The starting design is a 92-residue minibinder against a membrane dipeptidase from Pseudomonadota.

Target sequence: MRIEFGRVHALIAREQLTVITSSASLKANESAGPSAIIASEGGDFLEGQLDRVNEAYTQHQLRHLQLVHYRINELGDIQTEPPQHGGLTDFGAQVVRRCNDLGIVVDVAHGTFDLVKRAAPVSSKPLVLSHTALSAHPGARSRLISPDHARAVVDTGGVIGIWPSSGTFRDLQGMAEGVKRMADLVGVDHVGMGTDMLGFISPPVFTHYGQLPDFANQLLAAGFSNEETGKILAGNYRRVFEASVG

Starting binder: MKKKKKKYALEFFLSIKVDSNKGSTVELIIANVLSAEKVDKMSDEELDKYFENMIEKLLRLMRQAGEMDEEELKEFRKSLEKMVKLFKKFLR

This is the structural model for those sequences.
Amino acid sequence: MRIEFGRVHALIAREQLTVITSSASLKANESAGPSAIIASEGGDFLEGQLDRVNEAYTQHQLRHLQLVHYRINELGDIQTEPPQHGGLTDFGAQVVRRCNDLGIVVDVAHGTFDLVKRAAPVSSKPLVLSHTALSAHPGARSRLISPDHARAVVDTGGVIGIWPSSGTFRDLQGMAEGVKRMADLVGVDHVGMGTDMLGFISPPVFTHYGQLPDFANQLLAAGFSNEETGKILAGNYRRVFEASVG
Amino acid sequence: MKKKKKKYALEFFLSIKVDSNKGSTVELIIANVLSAEKVDKMSDEELDKYFENMIEKLLRLMRQAGEMDEEELKEFRKSLEKMVKLFKKFLR
Repeated sequence: MRIEFGRVHALIAREQLTVITSSASLKANESAGPSAIIASEGGDFLEGQLDRVNEAYTQHQLRHLQLVHYRINELGDIQTEPPQHGGLTDFGAQVVRRCNDLGIVVDVAHGTFDLVKRAAPVSSKPLVLSHTALSAHPGARSRLISPDHARAVVDTGGVIGIWPSSGTFRDLQGMAEGVKRMADLVGVDHVGMGTDMLGFISPPVFTHYGQLPDFANQLLAAGFSNEETGKILAGNYRRVFEASVG
Repeated sequence: MKKKKKKYALEFFLSIKVDSNKGSTVELIIANVLSAEKVDKMSDEELDKYFENMIEKLLRLMRQAGEMDEEELKEFRKSLEKMVKLFKKFLR
């Protein structure tokens, strides 16, 4: 079944949002207020057809693709289900390369370590792992990631977003300490804020964007400088967007 | 805020989910970038207009995405206005 981009384009038109398709368009829209990068969670809409990556890029201005989401698909396995593919498939690898060639950010959130372990050497561009947290020993079916999982992403020059899950963190201070633990492992240039705000069943510790100043203060309290805090909140994702999309 | 000059005075990338029916999810990553250079050239009135527009667009987006009811939007506006007030104090 083809994914429907119609609601996204209708929202963009109704709200008169500029669509960001490049580093140049991002720069040109400085001080213009909110603009939109079009993204997808899951490559299920490709239905195993590589040319559909090109269609999404050309016809729908897609610039950020998360390979997998809530079910195992033609691209690979997910953390929350028993593996069926042993990680990233040959088709999934073709999709990663096509995204690199077209200028689409590749996001490996929800993917197993085996998926990321194959995707990293295949990718010629930095990966994003948009929302997770560090665990020394993630259990079976955990959304958390091990140090080796984190390093696979970072070896691409990538960025790992720390999520606001109330199952992981008690409050914004806990979330900021989670950012610190990841940054201590992989370096501050590789850690970001992964809100996934509306994807949680229970309320996250970060429930609306008016909490950004409070979270920024907690990052400062955890020992980050003003510059490092800016990287975590925004600059690290912008770096990967610019490197991937061009 | 320390007196170090930043390239960007305000920068965020926020994801919102737009459509998850039929088993697929499409998102917008809302990008808002305001350079420190641009802020230095703005009057107080221009800066006020910038933030007013930013808040209104964010509120409309959350309403249109169906993620907040009118009471939640009212509280969200208050939170955004508080954030802007604090931000402007650190710019001056």

All structures and effects on binding described here are computed, not measured.

The binder's second strand pairs backbone to backbone with target Ser35, Ile37, Ala39 and Glu41. Its first strand lies against target Tyr209, Ala234 and Arg238, its second helix covers target Leu11, Glu15 and Pro34, and its third reaches target Pro213. Each design below makes swaps in the parent, meaning the best binder so far, and is compared with it.

## Design 1: M1H+L14A+M54L

Binder Leu14 rests on target Tyr209 and binder Met54 on target Pro34, while the first residue has no lasting contact. The swaps are predicted to be neutral, and the parent stays. The new alanine only grazes the target around Met197, and the leucine keeps the Pro34 contact. A large side chain at binder position 14 seems dispensable.

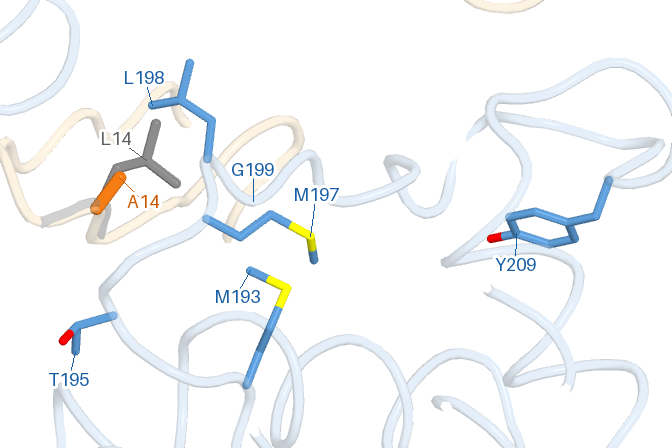
L14A near target Met197 and Tyr209, with the old side chain gray, the new one orange and target residues blue. These views use one predicted model apiece and draw its polar contacts as dashes; only those that persist from model to model count as bonds in the text.

## Design 2: Y8T+L14Y+N21H

Binder Tyr8 touches target Arg238, binder Leu14 meets target Tyr209, and binder Asn21 brushes target Arg7. The predicted effect is negligible, so nothing is kept. The new tyrosine lies against target Met197, while the threonine and histidine make no stable contact. The original contacts probably contribute little.

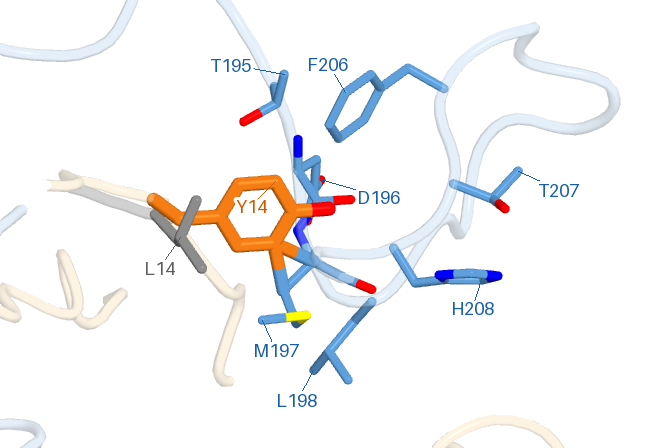
L14Y beside target Thr195, Met197 and Leu198.

## Design 3: Y50P+L61V+E67D

Binder Tyr50 lies on target Ser31 and Gly33, binder Leu61 on target Leu11, Glu15 and Leu17, and binder Glu67 on target Leu198. This combination is predicted to be strongly deleterious and is dropped. The proline loses both contacts, the valine loses target Leu11, and the aspartate keeps its partner. Proline may disrupt the second helix, although its effect is not isolated.

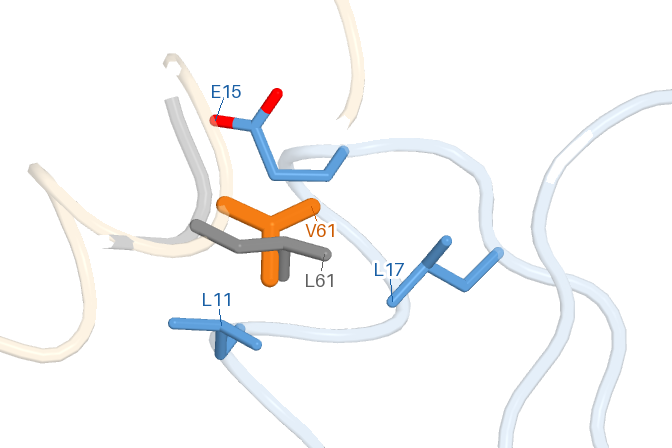
L61V among target Leu11, Glu15 and Leu17.

## Design 4: K4R+K17F+L80F

Binder Lys17 forms salt bridges with target Glu41 and Asp196 and touches target Leu198; binder Lys4 and Leu80 have no regular partner. The swaps are predicted to be tolerated, without displacing the parent. Binder Phe17 leans on target Glu41, and binder Phe80 reaches target Gly210. Either the salt bridges are worth little or the new packing offsets their loss.

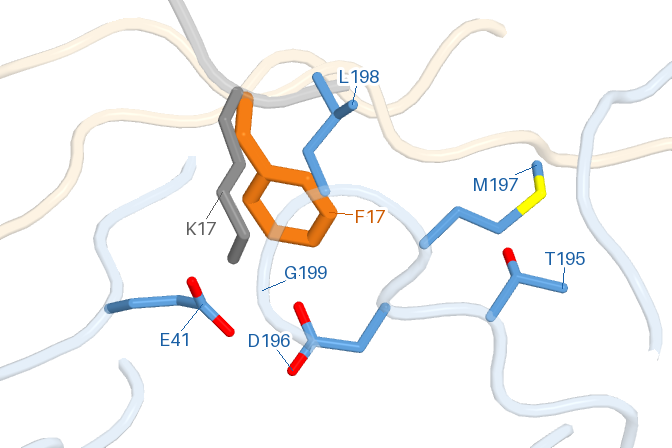
K17F near target Glu41, Asp196 and Leu198.

## Design 5: V26L+E27Q+M42L

Binder Val26 contacts target Ile3, Phe5 and Val8, and binder Glu27 sits near the like charges of target Glu41 and Asp196. Binder Met42 is off the interface. The set is predicted to be neutral and is not retained. The glutamine hydrogen-bonds to target Glu41, but binder Leu26 misses target Ile3 and binder Lys17 loses its salt bridges. These losses may cancel any relief of repulsion.

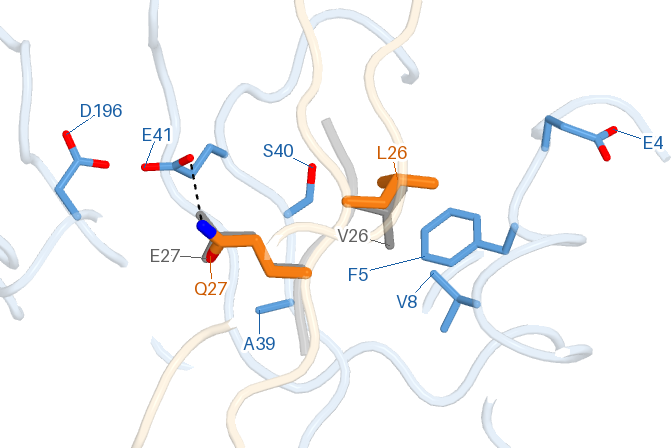
E27Q+V26L with target Phe5, Val8, Glu41 and Asp196.

## Design 6: T25L+A31K+L34S

Binder Thr25 and Ala31 pair with the backbones of target Glu41 and Ser35, respectively, and binder Leu34 touches target Ser31. The swaps are predicted to destabilize the complex greatly and are discarded. Both backbone pairings survive, but the binder shifts. Its new lysine lies against target Ile20 and Leu26, close to target Arg238. A positive charge between hydrophobic groups and an arginine is a plausible cost, though the other swaps may contribute.

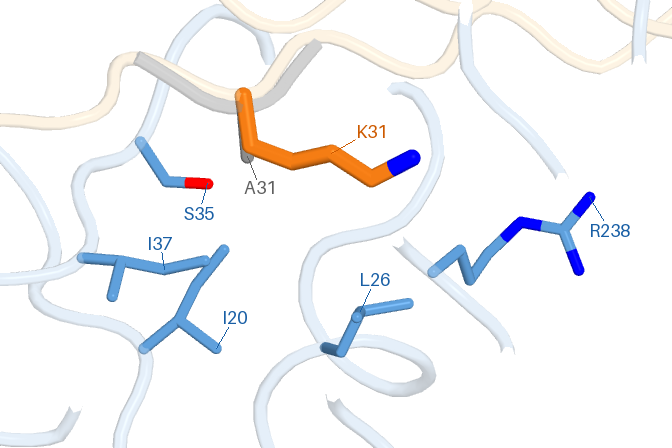
A31K near target Ile20, Leu26 and Arg238.

## Design 7: K4T+K38N+Y50F

Binder Lys38 and Tyr50 both meet target Ser31, with the tyrosine also touching target Gly33; binder Lys4 is unengaged. Predicted binding is essentially unchanged, and the parent stands. The asparagine hydrogen-bonds to target Ser31 and the phenylalanine stays against it, suggesting that the tyrosine hydroxyl is unnecessary.

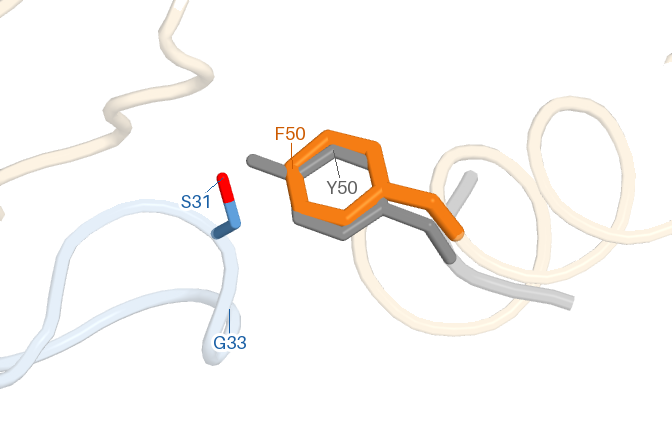
Y50F beside target Ser31 and Gly33.

## Design 8: D19S+T25V+M42T

Binder Asp19 skims target Glu4 and Arg7, binder Thr25 pairs with target Glu41, and binder Met42 has no partner. These swaps are predicted to be tolerated but are not carried forward. The serine settles against target Glu4 and Arg7, and the valine preserves the backbone bond. Valine is β-branched like threonine, which probably suits the strand.

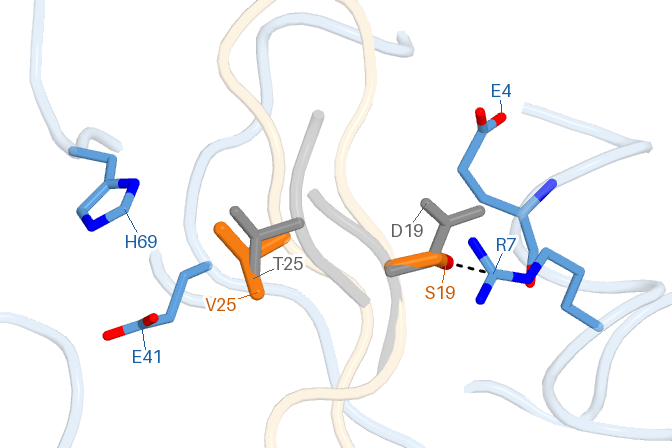
T25V+D19S with target Glu4, Arg7 and Glu41.

## Design 9: E11F+V18L+T25S

Binder Glu11 touches target Ala234 and forms a salt bridge with target Arg238. Binder Val18 meets target Arg7 and Val8, and binder Thr25 lies along target Glu41. The predicted effect is negative, so the parent remains. The phenylalanine reaches target Leu26 but gives up the salt bridge, and nearby binder Phe13 loses target Ile37 and Ala234. The leucine keeps its partners and the serine adds hydrogen bonds. Disturbance around binder position 11 may be responsible, as may serine's weaker preference for strands.

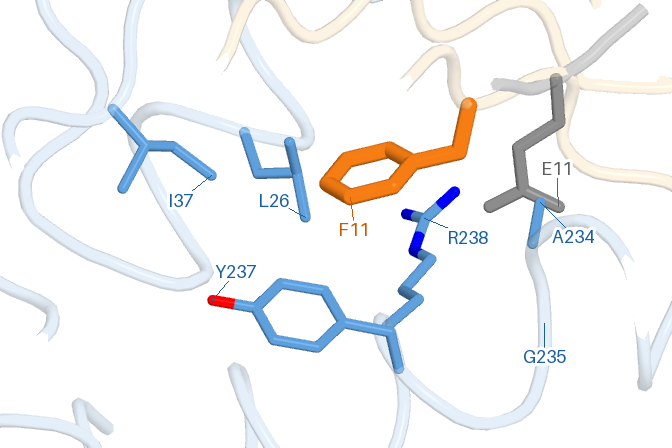
E11F near target Leu26, Ala234 and Arg238.

## Design 10: I29P+Q64S+E67L

Binder Ile29 pairs with target Ile37 and nestles against target Ala39, His64 and Tyr237. Binder Gln64 touches target Leu11 and hydrogen-bonds to target Arg14, while binder Glu67 meets target Leu198. The combination is predicted to be severely damaging and is dropped. The binder cannot be placed reliably, so its new contacts are unknown. Proline lacks an amide hydrogen and could well break the central strand pairing.

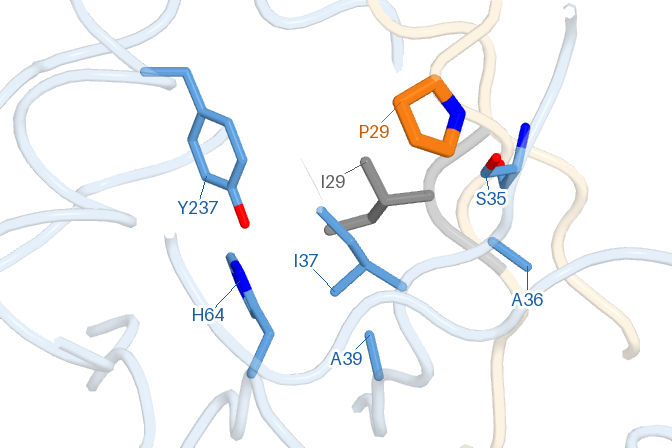
I29P laid onto the parent's pose, near target Ile37, Ala39, His64 and Tyr237.

## Design 11: Y8F+F12Y+L61Y

Binder Tyr8 contacts target Arg238, binder Phe12 grazes target Ala234, and binder Leu61 sits among target Leu11, Glu15 and Leu17. Together the swaps are predicted to be deleterious, and none is kept. Binder Phe8 disengages, binder Tyr12 finds target Tyr209 and Leu212, and binder Tyr61 retains only the two target leucines. That last ring may be too bulky, but the contacts do not settle the cause.

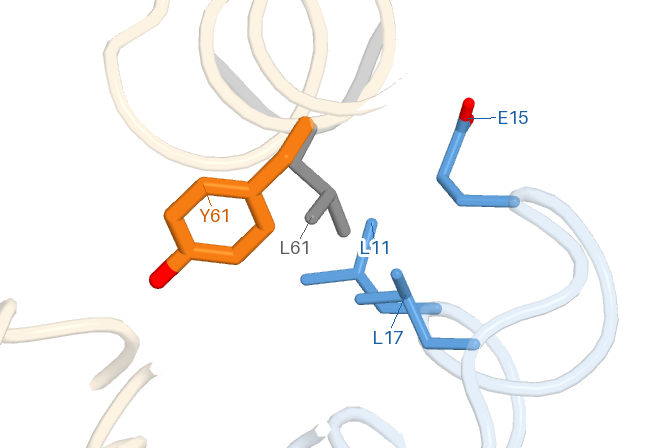
L61Y among target Leu11, Glu15 and Leu17.

## Design 12: A31V+V33I+E75F

Binder Ala31 and Val33 make backbone bonds to target Ser35 and Ser31, respectively, and the valine also touches target Glu30. Binder Glu75 has no lasting contact. The swaps are predicted to be beneficial, and this design becomes the parent. Both backbone bonds persist, while the new valine gains target Ile37, the isoleucine target Leu26 and the phenylalanine target His208. Added nonpolar packing is the likely reason, with no single swap isolated.

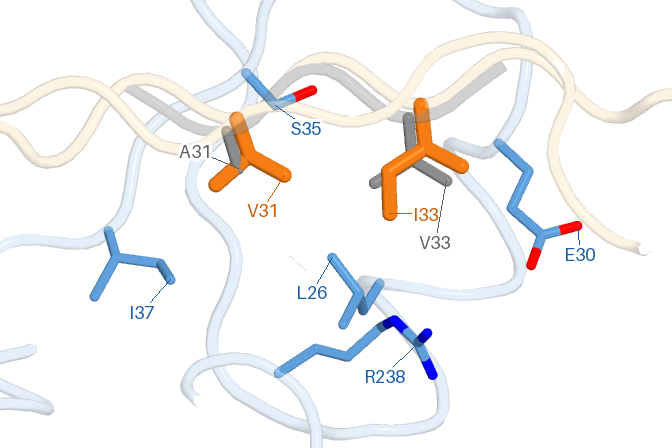
V33I+A31V with target Leu26, Glu30, Ser35 and Ile37.

## Design 13: L14N+N21D+E27W

In this parent, binder Leu14 touches target Tyr209 and binder Asn21 target Glu4. Binder Glu27 pairs with target Ala39 and leans on target Glu41. The predicted effect is strongly negative, and the parent is retained. The asparagine keeps its partner, the aspartate loses contact, and the tryptophan spreads across target Ala39, Ser40 and Glu41. A large ring may fit this polar site poorly, although the contacts alone do not explain so large a drop.

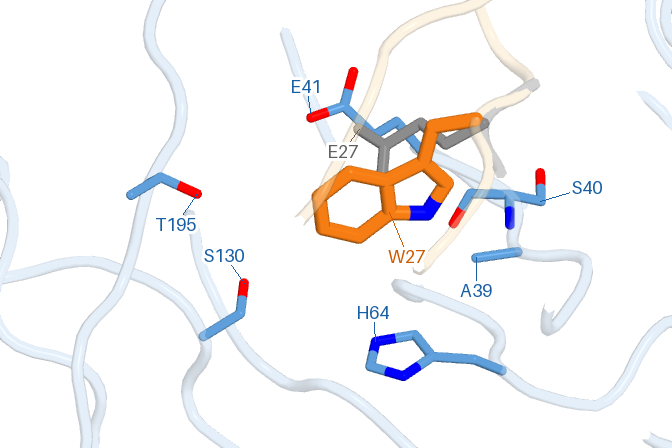
E27W beside target Ala39, Ser40 and Glu41.

## Design 14: Y8Q+E27K+N32F

Binder Tyr8 now meets target Glu30 and Arg238, binder Glu27 lies near target Glu41 and Asp196, and binder Asn32 covers target Gly33 and Pro34. The set is predicted to destabilize the complex markedly and is discarded. The lysine forms a salt bridge with target Glu41, while the glutamine loses target Arg238 and the phenylalanine target Gly33. The cause is unclear, but the new charge pair is not enough to carry this combination.

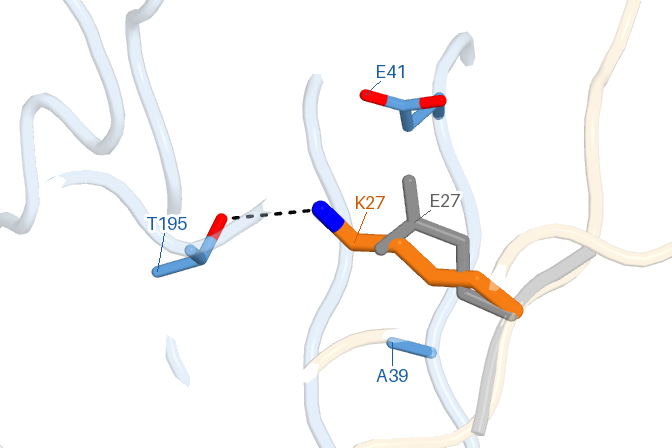
E27K near target Ala39, Glu41 and Thr195.

## Design 15: S20E+M68L+S79G

Binder Ser20 has no regular partner, binder Met68 brushes target His208, and binder Ser79 hydrogen-bonds to the backbone of target Gly210. The swaps are predicted to be advantageous, and all three pass into the new parent. Neither the glutamate nor the leucine engages the target, and the glycine only skims it. Binder Tyr8 gains a hydrogen bond to target Arg238, but the contacts offer no clear explanation.

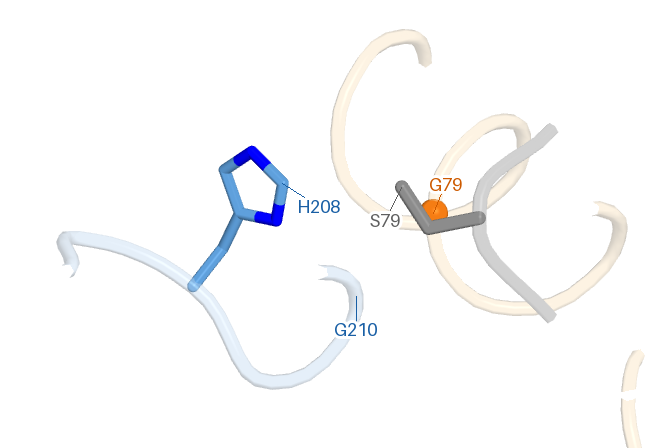
S79G beside target His208 and Gly210.

## Design 16: N21D+S35P+L61I

Binder Asn21 hydrogen-bonds to the backbone of target Glu4, and the backbone of binder Ser35 bonds to target Ser31. Binder Leu61 contacts target Leu11, Glu15 and Leu17. These swaps are predicted to stabilize the complex and are kept. The aspartate bonds to the backbones of target Glu4 and Phe5, the proline rests on target Glu30, and the isoleucine holds both target leucines. Extra hydrogen bonds and a stiffer loop may help. N21D also appears in design 13, where it makes no contact, so any benefit probably depends on context.

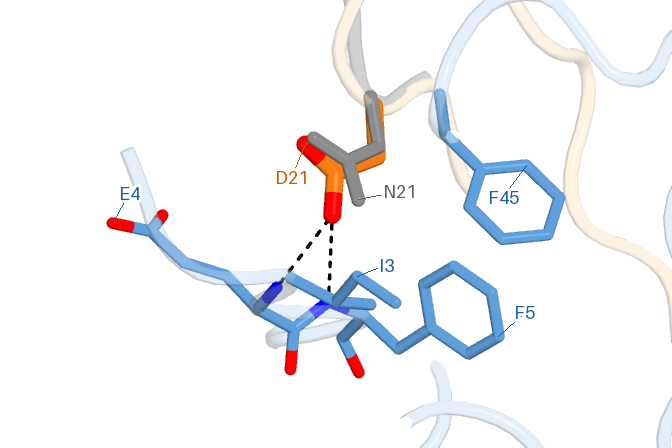
N21D near target Ile3, Glu4 and Phe5.

## The final design

Design 16 is the best overall, with a large predicted improvement over the start. It carries A31V+V33I+E75F, S20E+M68L+S79G and N21D+S35P+L61I.

Final binder: MKKKKKKYALEFFLSIKVDEDKGSTVELIIVNILPAEKVDKMSDEELDKYFENMIEKLLRIMRQAGELDEEELKFFRKGLEKMVKLFKKFLR

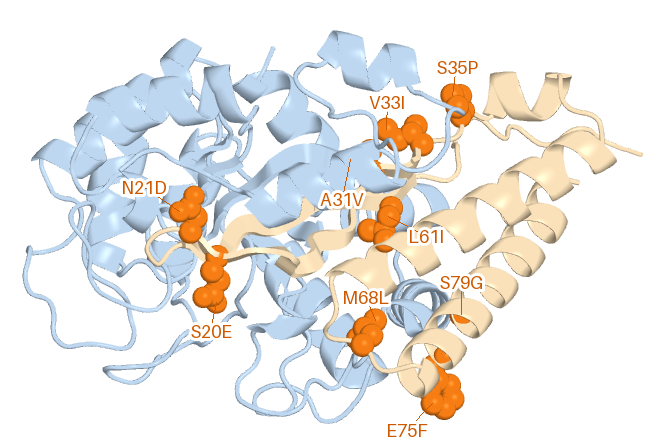
The final complex, with the target pale blue, the binder pale orange and side chains that differ from the start as orange spheres.

## What the target wants

The predictions favor an unbroken binder strand paired with target residues 35 to 41. Hydrophobic side chains line it: binder Val26 and Leu28 face the target's N-terminal region, and β-branched binder Ile29, Val31 and Ile33 cover target Ile37 and Leu26. On the neighboring strand, the favored designs keep aromatic binder Phe13 and acidic binder Glu11 against target Arg238.

Around this core, the predictions favor leucine or isoleucine at binder position 61, aromatic rings at 75 and 76 against target His208 and Tyr209, and hydrogen-bond acceptors at binder positions 19 and 21 for the target's N-terminal backbone. Binder positions 14 and 17 appear more permissive.

The predictions argue against proline within the paired strand or second helix, lysine at binder position 31, aromatic rings at 11 or 61, and tryptophan or lysine at 27, where glutamine is tolerated. Because every swap comes with two others, each of these preferences remains an inference.